# Side-chain swaps in an antibody against a polyketide cyclase

The starting design is an antibody Fv, made of heavy and light variable domains, set against a polyketide synthesis cyclase from Actinomycetes, or possibly one domain of it. Every structure and binding verdict here comes from computation rather than experiment.

Target sequence: MSRTLIVARMAETDREAVAALFAESDAGPLPHKVGVRARTLFHYHGLYFHLIESDDGVDDRIEAVRGDRDFRDLSAALDAYIRPYDPDTWRSPADAMATAFYHWRRDA

Starting design: VH: QVQLKESGPGILQPSQTLSLTCSFSGFSLSTSGVGVSWIRQPSGKGLEWLAHISSSDKKDYNPSLKSRLKISKDTSNNQVFLKITSVDTADTATYYCVQEPLDYWGQGTSVTVSS VL: DIVLTQSPGSLAVSLGQRATISCRASESLVRIWGTNLHWYQQKPGQPPKLLIYRVSKRASGIPDRFSGSGSRTDFTLTINPVEADDVATYYCQQDAHLTYTFGAGTKLEIK

Predicted complex (target, then binder):
């Protein structure tokens, strides 16, 4: 199970609108197209955190679906609310992704 | 490997409807993350995007040409179609079909609208 | 529609030298998943070929003498060193909007 944390900027008052966009999209085929198993959204002092759990890393999967209409429709709608953390370095999905530097799991 | 090939009438007269076919292999429009666009290029000039169709049958058109364009697909035969109504000499160009996200291009088909 | 303005319209460069091609967008191309500016090479009689995507990532099989840079609205394609095989027209392209647009092209020649 791979975990990806996306970091960006969002106003607190936009939480419900953003959650509704993902809820609608997650009821459709897009999570399967990208390989998403779970999604959790957080807000903290103007920061947007998006935790994705998937079988494989999602940055290559996001690039693979960049022409998909469902993906493009969701992305365009989210653009009204989600702003890059640093627009000057925001070139690809990987630039929004936090660097994981420690992992621990209690194995069965 | 991904391959696309365009076919069309070559020459037609003003006011007719241009019908173009894109036949492709190496991918299917039942596969998520793919789609097909049509792009044209008049001789010695730049590129103009016309339309695209996605695997989910969602369609977008260039707004300046939208009233004249119709895109459709036949997923089982790996084909995409473009129709352009009421052509005139400004529609003379090479027409390309391209796998989205614009990675793989066909060789193009030349279309001349003669007066 | 997003307008892409390329400069110069044509460029003559000696073999082994650096070629620099600019693309300016009428609005920021930054979106939620990155910056949606791409570069294509078109040789005479051929379809366009993807060189660089998302500003600076080289497409498969593209040599590292092709590089891209820039942010938001201002972007640059650099070819260094220029080789004879690079004689072509170069286009920037955006898919930040659902209506894709291209720059007018920059023709590269060897002097």
């Amino acid at each position: 199970m791979s975990r990806t944390l996306i970091v960006a900027r969002m106003a607190e008052t936009d939480r419900e609108a953003v959650a509704a966009l993902f809820a609608e999209s997650d009821a459709g085929p897009l999570p399967h197209k990208v390989g998403v198993r779970a999604r959790t959204l957080f807000h903290y002092h103007g920061l947007y955190f998006h935790l994705i759990e998937s079988d494989d890393g999602v940055d290559d999967r996001i690039e693979a679906v960049r022409g998909d209409r469902d993906f493009r429709d969701l992305s365009a709608a989210l653009d009204a609310y989600i702003r890059p953390y640093d627009p000057d370095t925001w070139r690809s999905p990987a630039d929004a992704m936090a660097t994981a530097f420690y992992h621990w799991r209690r194995d069965a | 490997q991904v391959q696309l090939k365009e076919s069309g009438p070559g020459i037609l007269q003003p006011s007719q409807t241009l019908s173009l076919t894109c036949s492709f292999s190496g991918f299917s429009l039942s596969t998520s993350g793919v789609g097909v666009s049509w792009i044209r290029q008049p001789s010695g000039k730049g590129l103009e995007w016309l339309a695209h169709i996605s695997s989910s049958d969602k369609k977008d058109y260039n707004p300046s040409l939208k009233s004249r364009l119709k895109i459709s697909k036949d997923t089982s035969n790996n084909q995409v179609f473009l129709k352009i109504t009421s052509v005139d000499t400004a529609d003379t160009a090479t027409y390309y079909c391209v796998q989205e996200p614009l990675d793989y291009w066909g060789q193009g088909t030349s279309v001349t609208v003669s007066s | 529609d997003i307008v892409l303005t390329q400069s110069p319209g044509s460029l003559a460069v000696s073999l082994g030298q650096r070629a620099t091609i600019s693309c300016r967008a009428s609005e920021s191309l930054v979106r939620i998943w990155g910056t949606n500016l791409h570069w294509y090479q078109q040789k005479p009689g051929q379809p366009p070929k993807l060189l660089i995507y998302r500003v600076s990532k080289r497409a498969s099989g593209i040599p590292d003498r092709f590089s891209g840079s820039g942010s938001r609205t201002d972007f640059t394609l650099t070819i260094n060193p220029v080789e004879a095989d690079d004689v072509a027209t170069y286009y920037c392209q955006q898919d930040a909007h659902l209506t894709y647009t291209f720059g007018a092209g920059t023709k590269l020649e060897i002097k």

Numbering runs sequentially along each chain, not by an antibody scheme.

In CDR-L1, light I32 and W33 lie against hydrophobic target residues, including I6, F71, L78 and I82, while the loop's backbone hydrogen-bonds to target W90. In CDR-L2, light R54 pairs with target E63. CDR-H2 and CDR-L3 meet a charged helical stretch bearing target R69, D70, R72 and D73.

## CDR-H2 at target R69

The first mutant carries heavy D60V and is predicted to perform far worse against the target than the starting design. Heavy D60 forms a salt bridge with target R69, which valine cannot do, and the mutant finds no reliable placement.

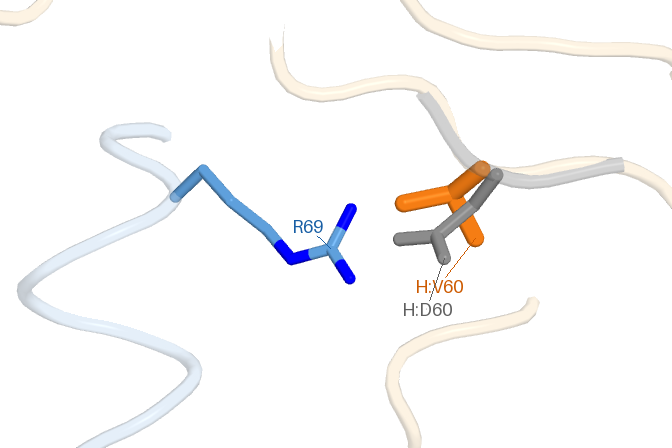
Heavy D60V laid onto the earlier pose near target R69, with the old side chain gray, the new one orange and target residues blue. Here and below, any dashes link polar atoms that lie close in one sampled model; the text counts only contacts that most of the models share.

With heavy D60N, predicted binding is impaired relative to the starting design, and the pose is again uncertain. Asparagine keeps aspartate's shape and can hydrogen-bond, but it is neutral. Together, the two swaps suggest that target R69 needs a negative partner here.

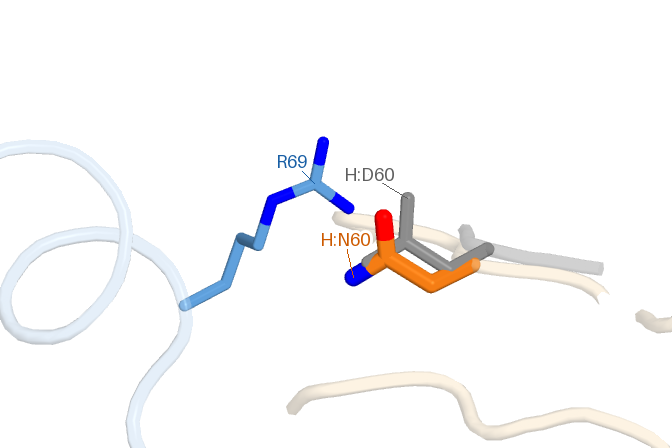
Heavy D60N laid onto the earlier pose, beside target R69.

## The light-chain loops and the charged helix

Once light D95G is made, the binder is expected to grip far more loosely than the starting design, still the best so far. This CDR-L3 aspartate only grazes target R72, so direct contact hardly explains why the mutant has no dependable pose. Glycine may leave the loop too flexible.

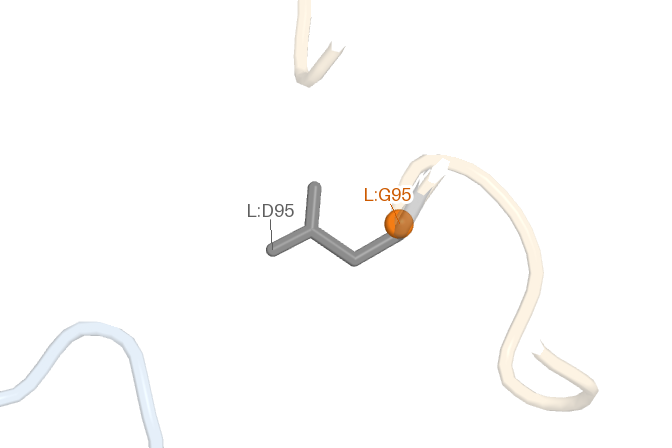
Light D95G, with no target residue near enough to draw.

The light I32W mutant is computed to bind more weakly than the best design so far. Light I32 nestles against target S75, L78 and I82, and its backbone bonds to target W90. Tryptophan yields no convincing pose, perhaps because it is too large for that space.

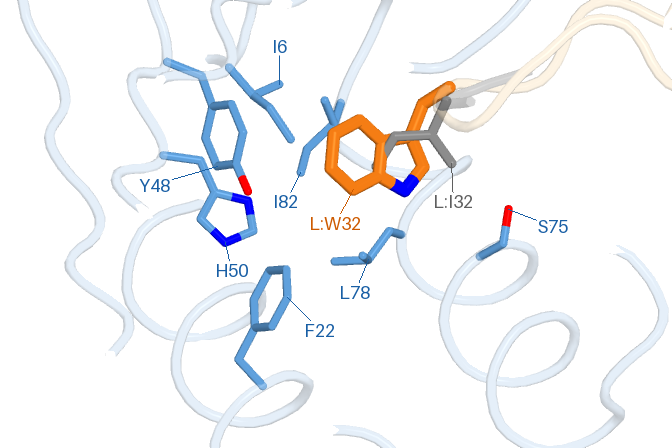
Light I32W among target I6, F22, Y48, H50, S75, L78 and I82.

The heavy K58D form is predicted to perform worse than the best design so far. The CDR-H2 lysine lies along target R69 and forms salt bridges with target D70 and D73. The mutant cannot be placed with confidence, plausibly because an acid now faces other acids.

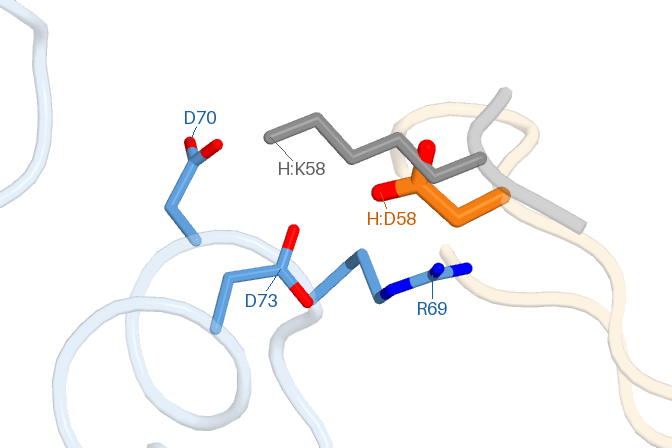
Heavy K58D near target R69, D70 and D73.

Carrying light N36D, the binder is severely impaired in modelled binding, and its pose is unresolved. Light N36 has no lasting target contact, so the contacts offer no explanation. It might support the shape of CDR-L1.

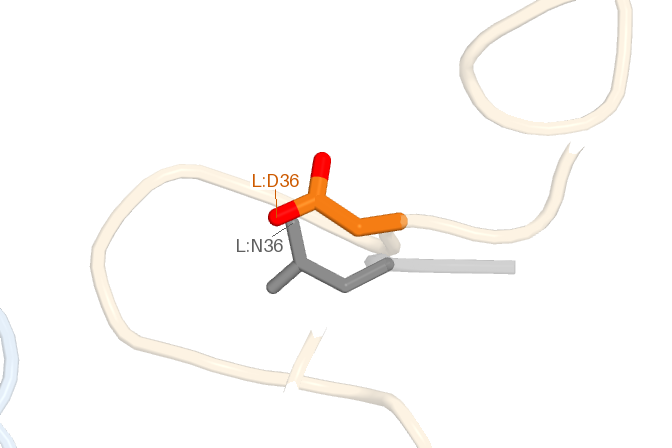
Light N36D, with no target residue within drawing range.

## CDR-H2 and CDR-L2

Once heavy S55D is made, the binder is expected to grip far more tightly than the starting design. Neither serine nor aspartate touches the target steadily at this CDR-H2 position. Some contacts even disappear: the backbone hydrogen bonds from heavy G33 to target D68 and from light H97 to target R72, and the salt bridge from light R31 to target D79.

The contacts therefore do not explain the gain, though longer-range attraction to basic residues such as target K33 is one possibility. The swap is kept, and this mutant becomes the best design so far.

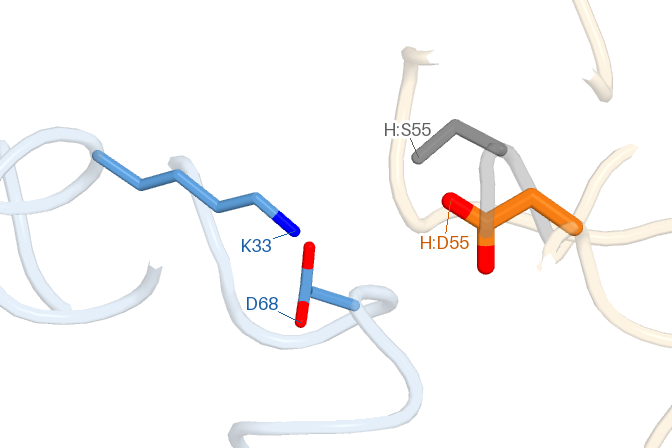
Heavy S55D with target K33 and D68.

The light V55L mutant, in CDR-L2, is computed to bind far more weakly than the best design so far. Both side chains rest against target R91. Elsewhere, light R31 regains its salt bridge, and light R54 and K57 reach target R66 and E63, respectively. However, light I32 leaves target S75, and both light I32 and T35 lose backbone hydrogen bonds to target W90. The larger leucine may shift CDR-L1 out of register.

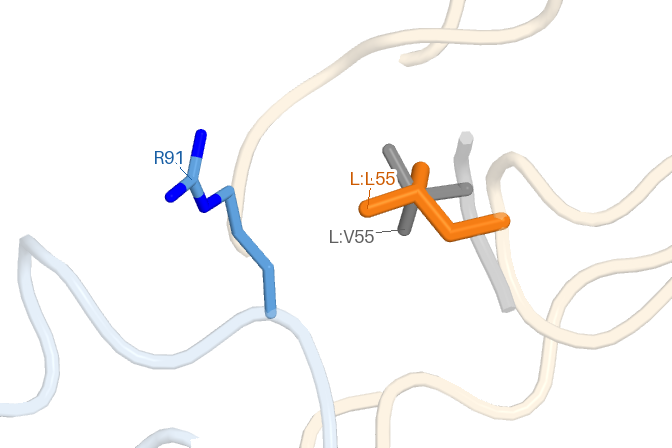
Light V55L beside target R91.

The light S56D form is predicted to perform on a par with the best design so far. Serine only brushes target R91, whereas aspartate lies against it and forms a salt bridge. Light K57 also meets target S92, and light D95 and H97 gain backbone hydrogen bonds to target R72. The cost of stripping water from the charges may cancel the benefit, and the swap is not kept.

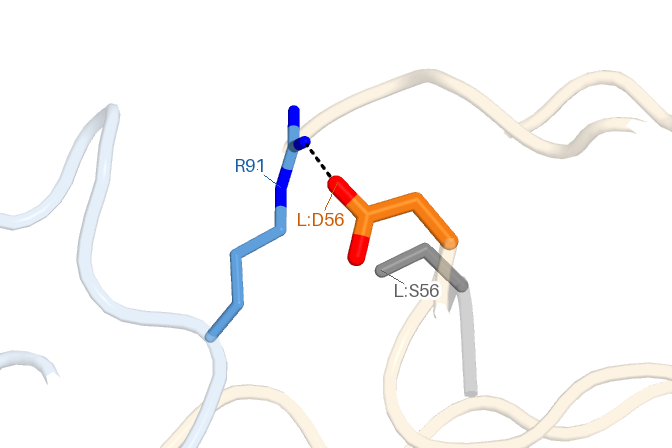
Light S56D beside target R91.

With heavy K58I, predicted binding is greatly impaired relative to the best design so far. In that design, the lysine contacts target R69 and pairs with target D73. Isoleucine cannot pair with an acid, and no trustworthy pose emerges. Since an acidic and a hydrophobic replacement both lose ground, the positive charge probably matters.

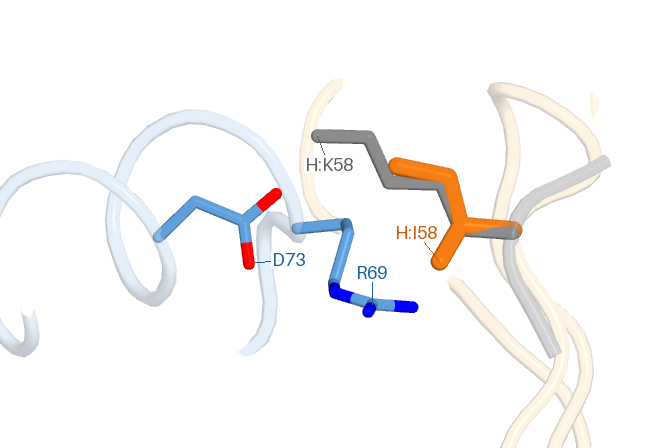
Heavy K58I laid onto the earlier pose, near target R69 and D73.

## CDR-L1 and neighboring CDR-L2

Once light I32F is made, the binder is expected to grip more loosely than the best design so far. Isoleucine there touches target S75, L78, D79 and I82, with backbone hydrogen bonds to target D79 and W90. Phenylalanine retains only the contacts with target I82 and W90, and light T35 loses its backbone pairing with target W90.

Light R31 gains a salt bridge to target D79 and light W33 settles against target S75, apparently without making up the difference. Like tryptophan, this ring seems a poorer fit than a compact branched side chain.

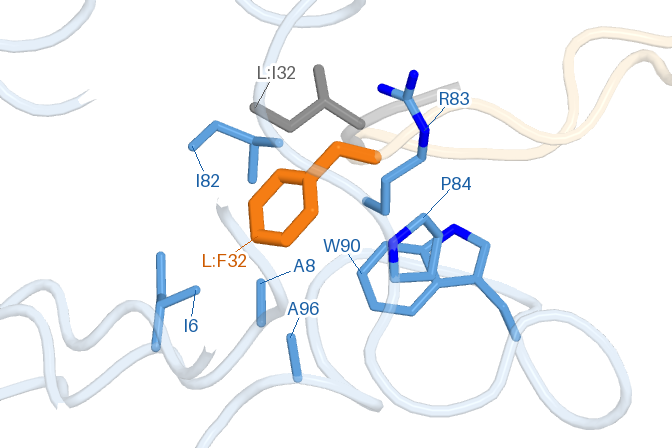
Light I32F among target I6, A8, I82, R83, P84, W90 and A96.

The light R54S mutant is computed to bind more weakly than the best design so far. Arginine spans target E63, R91, S92 and P93 and forms a salt bridge with target E63, while serine merely skims target R91 and S92. Light I32 also loses target L78, and light Y100 loses its hydrogen bond to target R72. Gains elsewhere, including a salt bridge from heavy D103 to target R66, do not appear to replace the arginine's reach and charge.

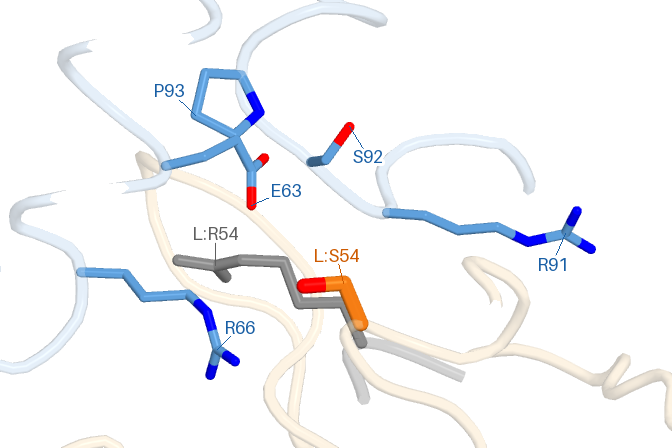
Light R54S with target E63, R66, R91, S92 and P93.

The light I32R form is predicted to perform far worse than the best design so far, and it has no secure pose. Arginine brings a long, charged side chain to the site that isoleucine fills beside target L78 and I82. All three replacements are larger than isoleucine, which suggests limited room, and burying a charge may add a further penalty.

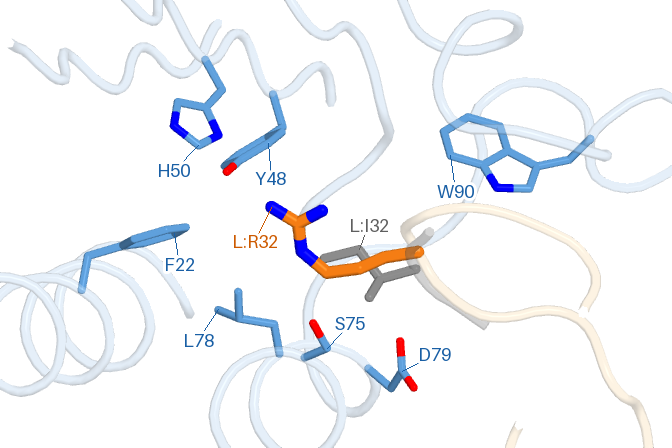
Light I32R among target F22, Y48, H50, S75, L78, D79 and W90.

Carrying light R31D, the binder is impaired in modelled binding relative to the best design so far. The backbone hydrogen bond to target W90 survives, but the arginine's contact with target D79 is gone, and the new acid may repel that residue. Light Y100 loses its hydrogen bond to target R72, while heavy G33 and light D95 and H97 gain backbone bonds that do not seem to compensate.

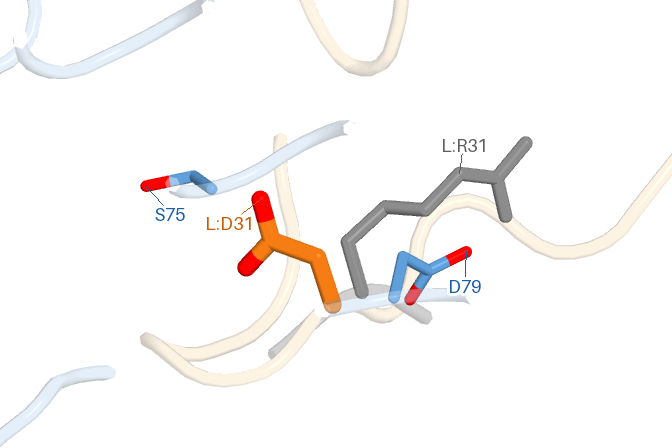
Light R31D near target S75 and D79.

## CDR-L3 at target R72

Once light Y100D is made, the binder is expected to grip more loosely than the best design so far. Tyrosine both lies against target R72 and hydrogen-bonds to it, and aspartate trades this for a salt bridge. New hydrogen bonds also link heavy H52 and the light L98 backbone to target R69, and the light H97 backbone to target R72. The ring's broad contact is probably worth more here than a charge pair.

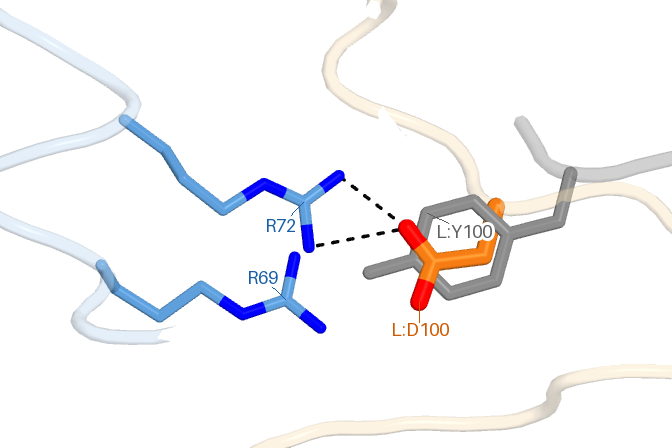
Light Y100D with target R69 and R72.

The light L98Y mutant is computed to bind more strongly than the best design so far. Leucine touches only target R72. Tyrosine keeps that contact, extends to target R69 and hydrogen-bonds to target D73. An aromatic ring suits arginine side chains and a hydroxyl suits an acid, which likely explains the gain. This swap is kept.

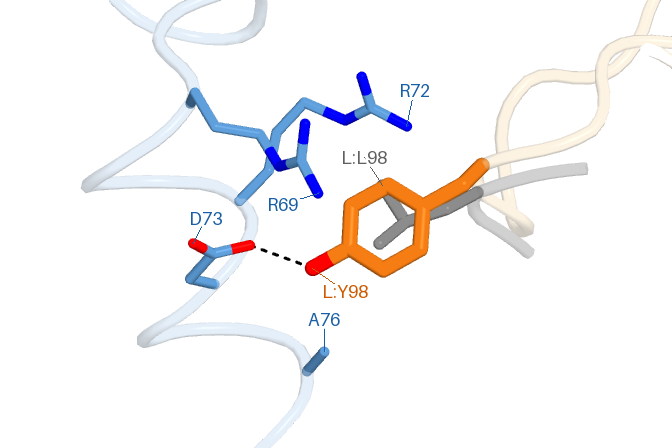
Light L98Y with target R69, R72, D73 and A76.

## What the target wants from a binder

The best design overall combines heavy S55D and light L98Y. It is predicted to bind far better than the start, with moderate confidence in the modelled interface.

Final design: VH: QVQLKESGPGILQPSQTLSLTCSFSGFSLSTSGVGVSWIRQPSGKGLEWLAHISDSDKKDYNPSLKSRLKISKDTSNNQVFLKITSVDTADTATYYCVQEPLDYWGQGTSVTVSS VL: DIVLTQSPGSLAVSLGQRATISCRASESLVRIWGTNLHWYQQKPGQPPKLLIYRVSKRASGIPDRFSGSGSRTDFTLTINPVEADDVATYYCQQDAHYTYTFGAGTKLEIK

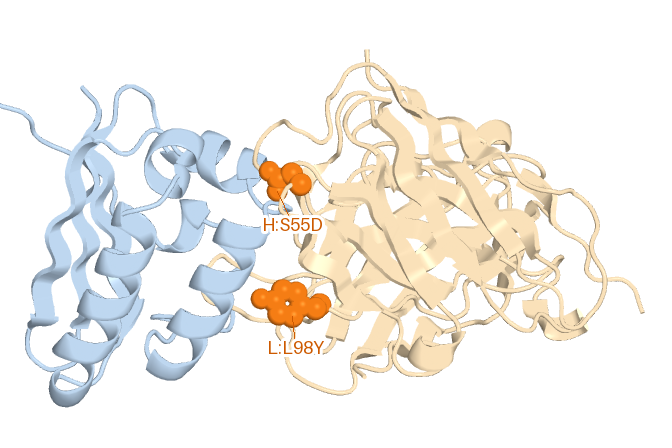
The whole final complex, with the target pale blue, the binder pale orange and the side chains that differ from the start as orange spheres.

At the charged helix, the predictions favor an acid at heavy 60 for target R69, lysine at heavy 58 for target D70 and D73, and tyrosines at light 98 and 100 against target R72. They also favor aspartate at heavy 55, although no steady contact accounts for it.

Along the rest of the interface, they favor compact, hydrophobic isoleucine at light 32, and arginines at light 31 and 54 facing target D79 and E63. Valine at light 55 goes with intact backbone bonds between CDR-L1 and target W90. Light W33 sits among hydrophobic target residues, but no mutant tests it.

The predictions argue against added bulk at light 32 or 55, against removing or reversing the established charges, and against treating light N36 or D95 as expendable because they make little contact at the start. A new salt bridge alone is no promise of better predicted binding.